Side-chain replacements in a minibinder against an AHH domain-containing protein

The target was an AHH domain-containing protein from Sphingomonadaceae.

Target sequence: MMRFSMINRKNDVGYVPGFQRHHLIPLQAASIAEIRKPLDAMGRGGFDFDNFVTNGVLLPSDEHLALKTGHPLHRGPHPRYNELVIERLLLIIRLSKQINEEVQRKVFFRLRIGLLQSTLRKALIGSPLPVFRLNKRDPGLSSSDFAELDSCVDALYTATHWPPVKSQDLT

Starting minibinder: MKTKDEKELEEYKKRIKELDDVFEEEADENGKGEFWRKNNGFAEIDFSKYPLKKQVMLAKFVLDVLLENKEKILKELRQ

All structures and binding effects described here were predicted by computation, and none was measured.

The first mutant combined I45K and D64F. The binder's I45, in a loop, had rested on target A159, and its D64, in helix 3, on target K122. The variant was predicted to associate less readily than the starting design, which remained the current lead. K45 spread over target A155, L156 and A159, while F64 met P128 instead of K122. A charge on that nonpolar patch, or the loss of an acid beside the target lysine, could have been the cost.

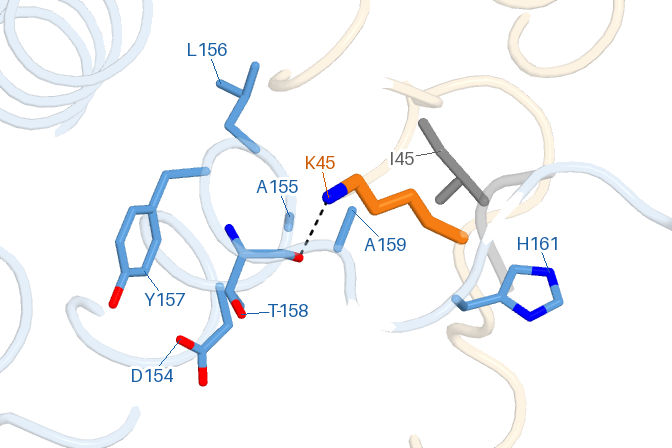
I45K near target A155, L156 and A159, with the old side chain gray, the new one orange and target residues blue. Dashes in these pictures mark polar contacts in a single prediction; the discussion ignores those that don't recur across predictions.

F61D and E76T both fell in helix 3, where F61 had lain against target T119, K122 and C152, and E76 had touched L111 and formed a salt bridge with R110. Together they severely impaired predicted binding. The binder shifted, with D61 pairing with target K122 and T76 touching V107, and binder E68 lost its own bridge to K122. The new ion pair probably could not repay the loss of an aromatic ring and the earlier bridges.

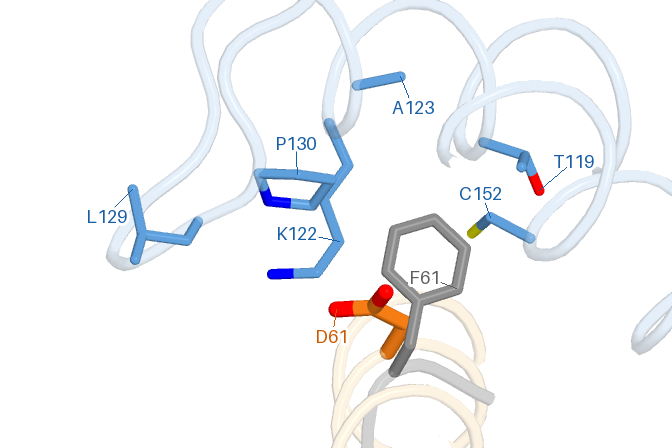
F61D amid target T119, K122, L129 and C152.

In the N40Q, F47D mutant, the helix 2 residue N40 had hydrogen-bonded to target R112, while F47 in the loop had only grazed A155. The calculation suggested unchanged binding, and neither replacement was kept. Q40 preserved the bond to target R112, added one to the F108 backbone and lay against F108 and L111. These extra contacts brought no evident net benefit.

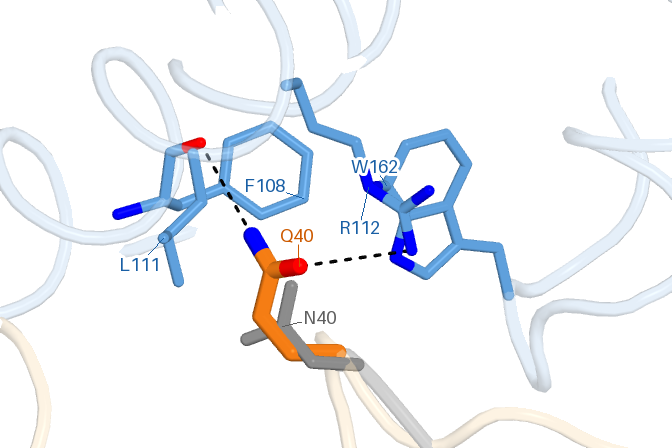
N40Q beside target F108, L111 and R112.

Next came V65H and K72Q in helix 3. V65 had leaned on target K122, and K72 had just brushed the target's T54 and G114. The replacements sharply reduced predicted affinity. In a shifted pose, H65 hydrogen-bonded to the backbone of target L111 and L115, Q72 met R110, and binder F35 and N39 came away from target F108. A larger, more polar residue at 65 may have displaced the binder enough to disturb helix 2.

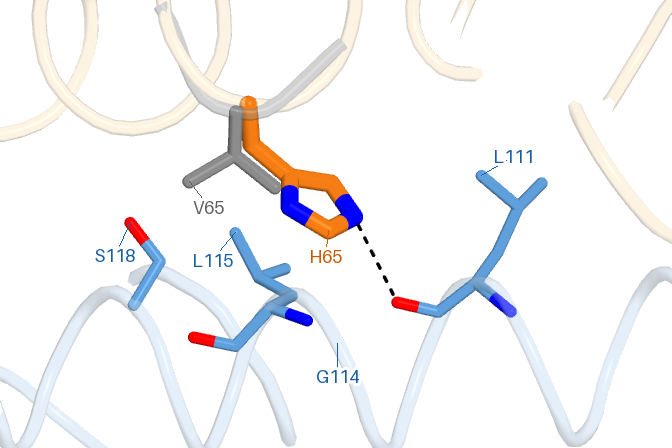
V65H near target L111, G114, L115 and S118, with the old binder laid onto the new pose.

K38R altered a helix 2 lysine with no stable target contact, and D64N the aspartate lying against target K122. This form was predicted to perform on a par with the current lead and was not carried forward. R38 found no lasting partner and N64 still touched K122, suggesting that the charge at binder position 64 mattered little.

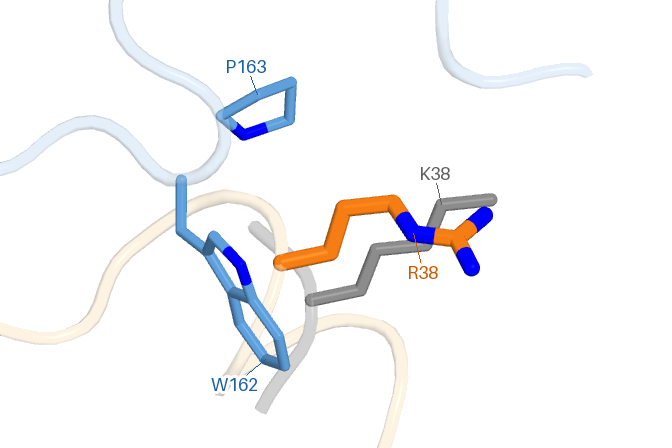
K38R with target W162 and P163.

E44D was paired with V65A. The loop residue E44 had skimmed target V165, and the binder's V65 had sat against target K122. The modelled complex was likely looser than with the current lead. D44 had no persistent contact, and A65 only grazed target L115 and T119. Alanine was plausibly too small to fill the space that valine had occupied.

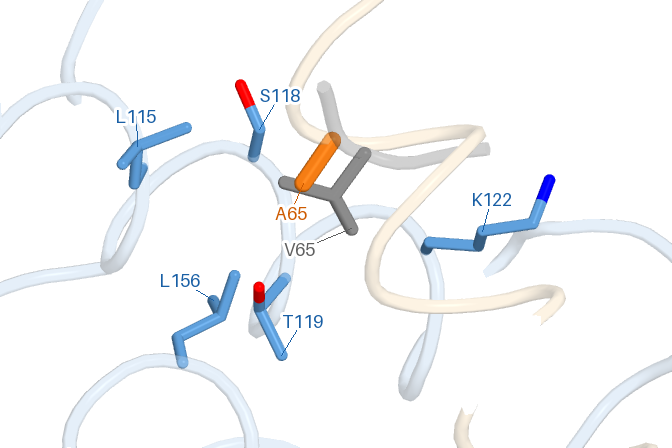
V65A among target L115, T119, K122 and L156.

L58H and N69K changed helix 3, where L58 had covered target S151, C152 and A155, and N69 had touched L115 and hydrogen-bonded to S118. The mutant was expected to associate less readily than the current lead. H58 kept the same neighbors and K69 lay along target G114, L115 and S118, but the bond to S118 disappeared, as did one from binder K54 to target S151. Those losses may explain the decline.

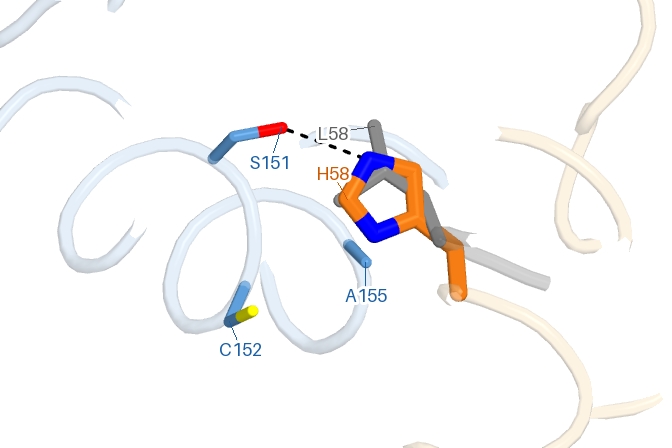
L58H against target S151, C152 and A155.

E34D and N39F lay in helix 2. E34 had made no regular contact, whereas N39 had touched target I99 and F108 and formed a backbone hydrogen bond to R112. The pair improved predicted binding, and this mutant became the current lead. D34 stayed clear of the target and F39 kept the asparagine's contacts, while binder F35 gained target I99 and binder Q79 bonded to R110. A phenyl ring probably suited this hydrophobic patch better than an amide, although neither replacement was tested alone.

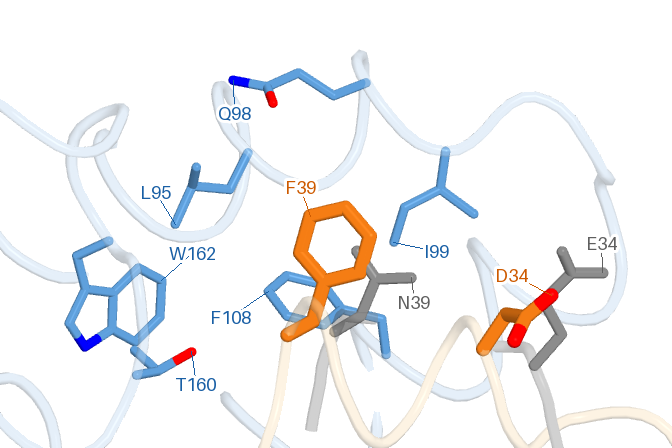
N39F and E34D, with target L95, Q98, I99 and F108.

On that background, K38R returned with E68Y. K38 had lacked a steady partner, while E68 in helix 3 had formed a salt bridge with target K122. The prediction pointed to poorer binding. R38 scarcely reached target H161 and Y68 scarcely reached S118, and binder D64 took over the bridge to K122. Since K38R had been tolerated earlier, losing the glutamate was the likelier cause.

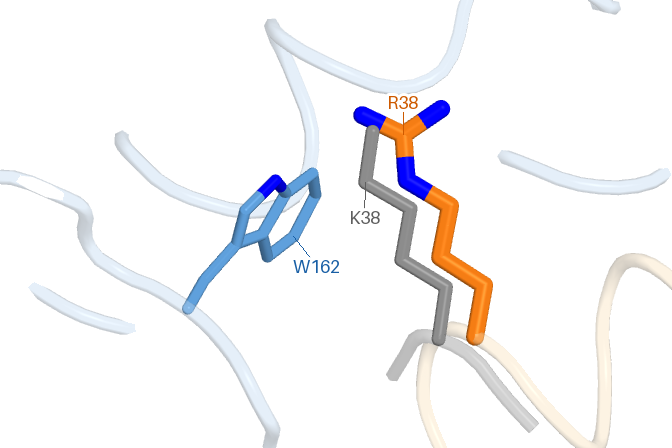
K38R with target W162.

F39L and I73F replaced the ring lying on target I99 and F108 and a helix 3 isoleucine lying on L111. They greatly reduced computed affinity. Yet L39 kept its predecessor's partners and added target W162, and F73 touched both L111 and L115, although binder N69 lost L115. The contacts did not readily explain so large a drop.

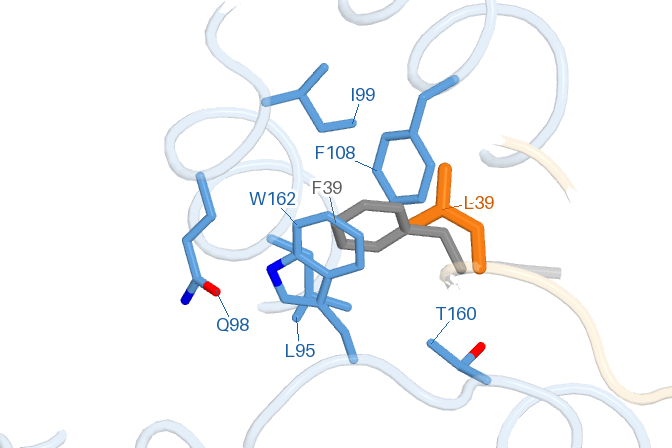
F39L near target I99, F108 and W162.

N40K came with F42L. N40 had hydrogen-bonded to target R112, and the loop residue F42 had rested against R112 and L156. In the model, this form performed worse than the current lead. K40 lost the bond and only brushed target H161 and W162, while L42 moved to T160. Repulsion between the lysine and the target arginine, and removal of the ring, could each have contributed.

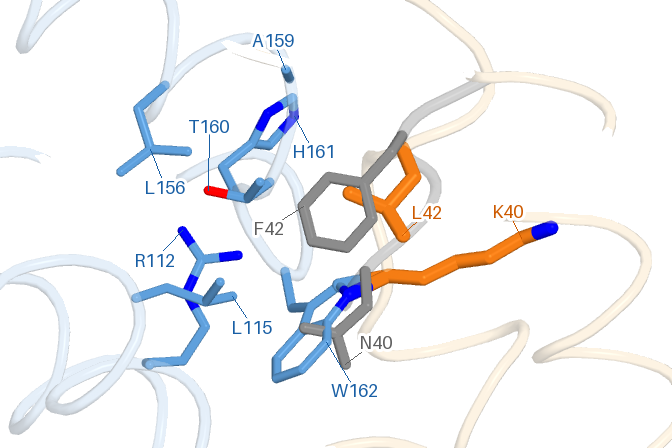
F42L and N40K near target R112, L156, T160 and W162.

N40E and V65D put acids in place of the asparagine bonded to target R112 and the valine that now touched both K122 and L156. The complex was predicted to be much looser. E40 formed a salt bridge with target R112 and lay on F108 and L111, while D65 hydrogen-bonded to S118 and T119. Binder M57 and D64 lost their contacts with target L129 and K122, respectively. Stripping water from a carboxylate at 65 may have cost more than the new bonds returned.

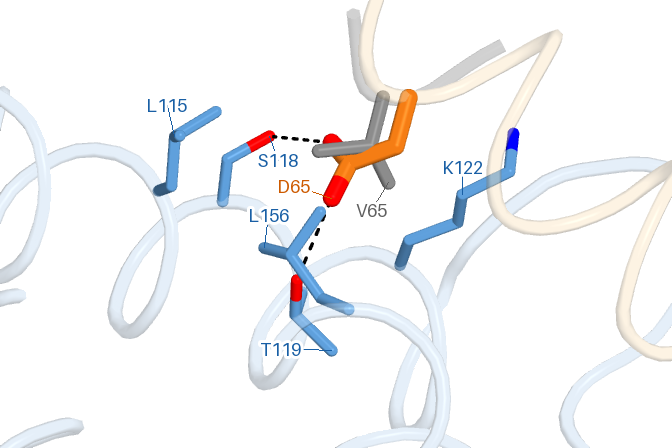
V65D among target S118, T119, K122 and L156.

F42L and N69K were then tried together, replacing the ring on target R112 and L156 and the amide that met L115 and S118. The variant was predicted to associate far less readily than the current lead. L42 settled on target A159 and T160, with a backbone bond to A159, and K69 again made no hydrogen bond to S118. Both replacements had appeared in earlier unfavorable pairs, which cast suspicion on each without separating their effects.

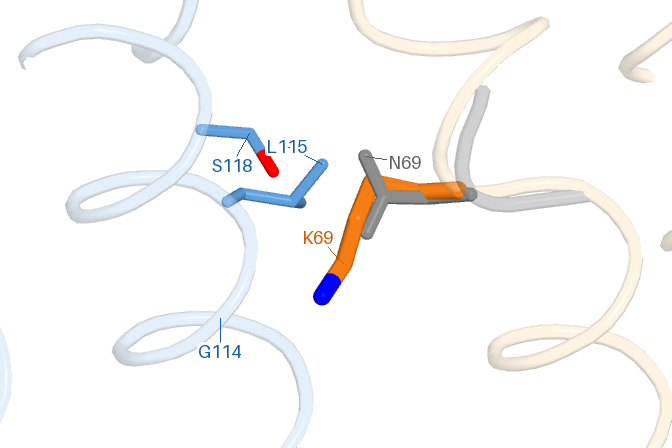
N69K beside target G114, L115 and S118.

G31D was combined with F61D. The loop glycine had made a backbone hydrogen bond to target Q104, and F61 had nestled among T119, K122, A123, L129 and C152. The pair badly impaired predicted binding. No reliable pose emerged, so new contacts could not be assigned. Both mutants carrying F61D had now fared very poorly, consistent with the ring serving as an anchor.

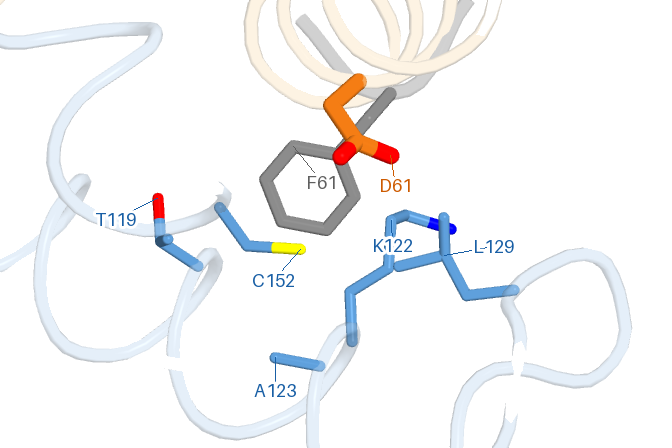
F61D near target T119, K122, A123, L129 and C152, with the variant laid onto the earlier design's pose.

V65G and I73L altered helix 3, where V65 had contacted target K122 and L156, and I73 had contacted L111. The calculation suggested much poorer binding. L73 still met target L111, but G65 made only glancing contact with L115 and S118, and binder E76 lost L111. Glycine removes side-chain packing and tends to destabilize helices, making it the more probable source of trouble.

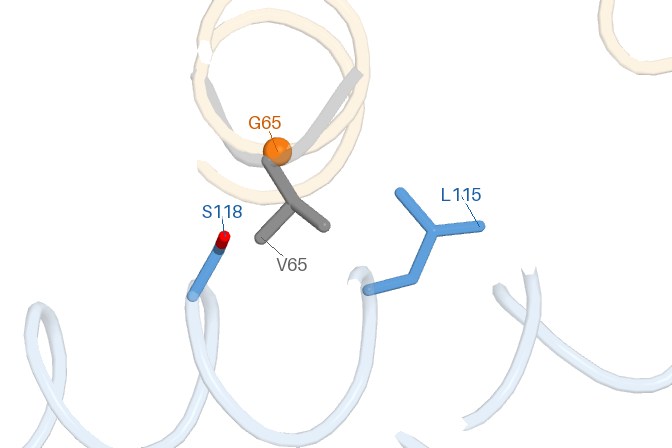
V65G near target L115 and S118, with the old binder laid onto the new pose.

F42W and E68W placed tryptophans where F42 had touched target R112 and L156 and where E68 had paired with K122. These replacements lowered predicted affinity steeply. W42 lay on target L115 and A159 instead, W68 leaned on K122 without a charge to offer, and binder V65 lost its contact with that lysine. The larger rings probably disrupted the existing fit, and a new bridge from binder D64 to K122 apparently did not compensate.

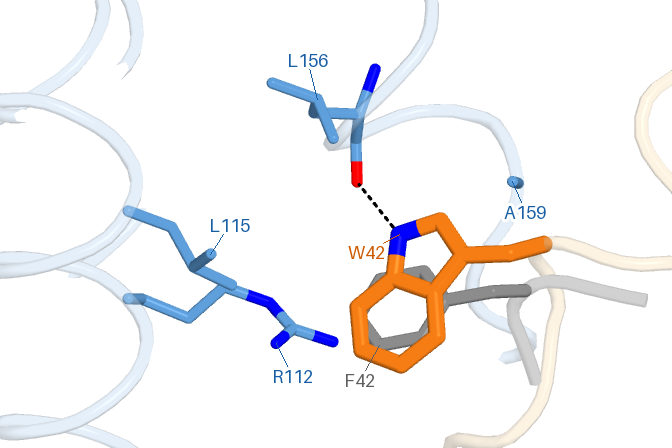
F42W among target R112, L115, L156 and A159.

N40F and G41N changed adjacent residues where helix 2 met the loop. N40 had bonded to target R112, and G41 had lightly touched A159. This form was predicted to perform better than the current lead and took its place. F40 lay across target F108, L111 and R112, N41 still only grazed A159, and binder D46 gained a backbone hydrogen bond to T158. The ring plausibly matched this largely nonpolar surface better than glutamine or glutamate had, though N41 may also have helped by reshaping the loop.

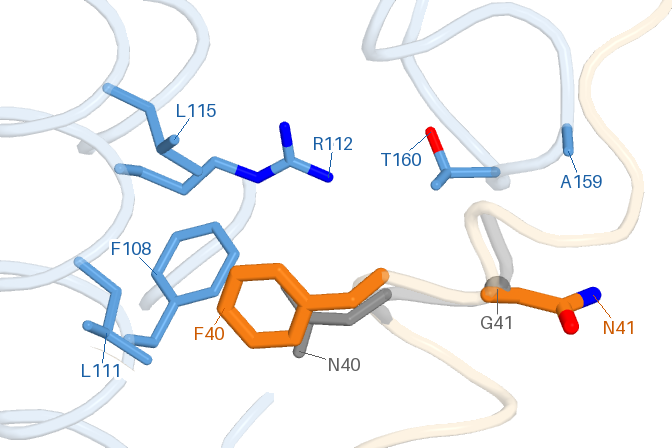
N40F and G41N near target F108, L111, R112 and A159.

F42Y and E44V were made in the loop of this new lead, where F42 had rested on target L156 and E44 had skimmed A159. The modelled complex was likely much looser. Y42 held no stable contact, and V44 only brushed target T158, V165 and S167. Binder F39 lost target I99 and its bond to R112, and binder F40 lost F108. The added hydroxyl may have been unwelcome beside L156, with the disturbance spreading into helix 2, but the valine could have shared the blame.

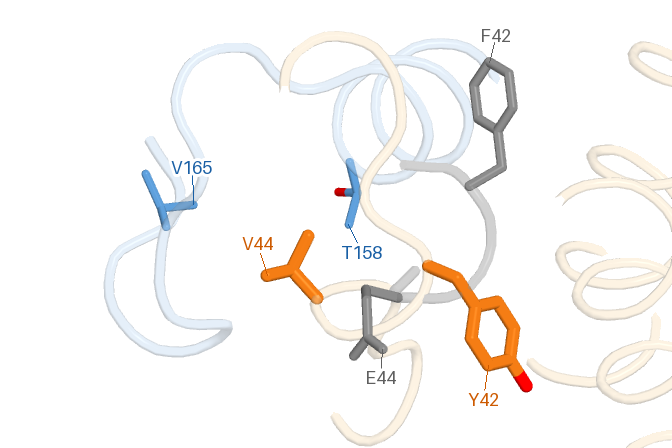
E44V and F42Y with target T158 and V165, the old binder laid onto the new pose.

The best design overall carried E34D, N39F, N40F and G41N, and was predicted to bind far better than the starting design, with a confidently modelled interface.

Final sequence: MKTKDEKELEEYKKRIKELDDVFEEEADENGKGDFWRKFFNFAEIDFSKYPLKKQVMLAKFVLDVLLENKEKILKELRQ

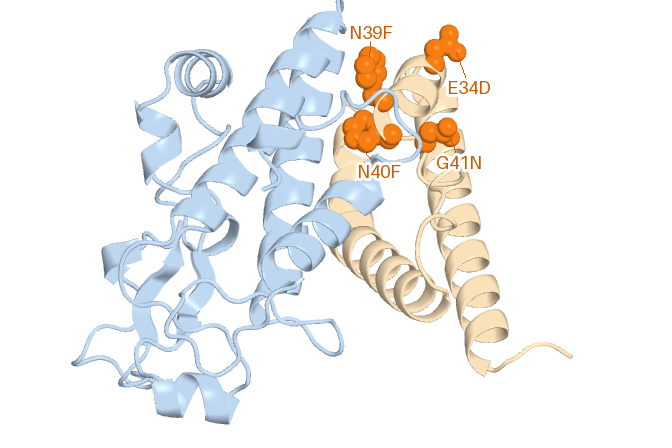
The whole final complex, with the target pale blue, the binder pale orange and side chains that differ from the start as orange spheres.

For this target, the predictions favored an aromatic face on binder helix 2, with F35, F39 and F40 gathered around target F108 and reaching V107, I99 and L111. In the loop they favored F42 and I45, both hydrophobic and both against target L156. On helix 3 they favored L58 and F61 around target C152, a compact nonpolar V65 beside K122, and I73 on L111. The preferred design also kept its polar pairs: binder K54 with target E148 and S151, E68 with K122, N69 with S118, and E76 with R110.

The predictions disfavored mutants with aspartate at binder position 61, a smaller or more polar residue at 65, leucine, tyrosine or tryptophan at 42, an aromatic at 68, or lysine at 40, 45 or 69. Because replacements always came in pairs, these preferences remained inferences, firmest at 42 and 65, where several different side chains gave the same direction of change. Overall, the models favored adding well-fitted hydrophobic surface near target F108 over trading existing packing for new hydrogen bonds or salt bridges.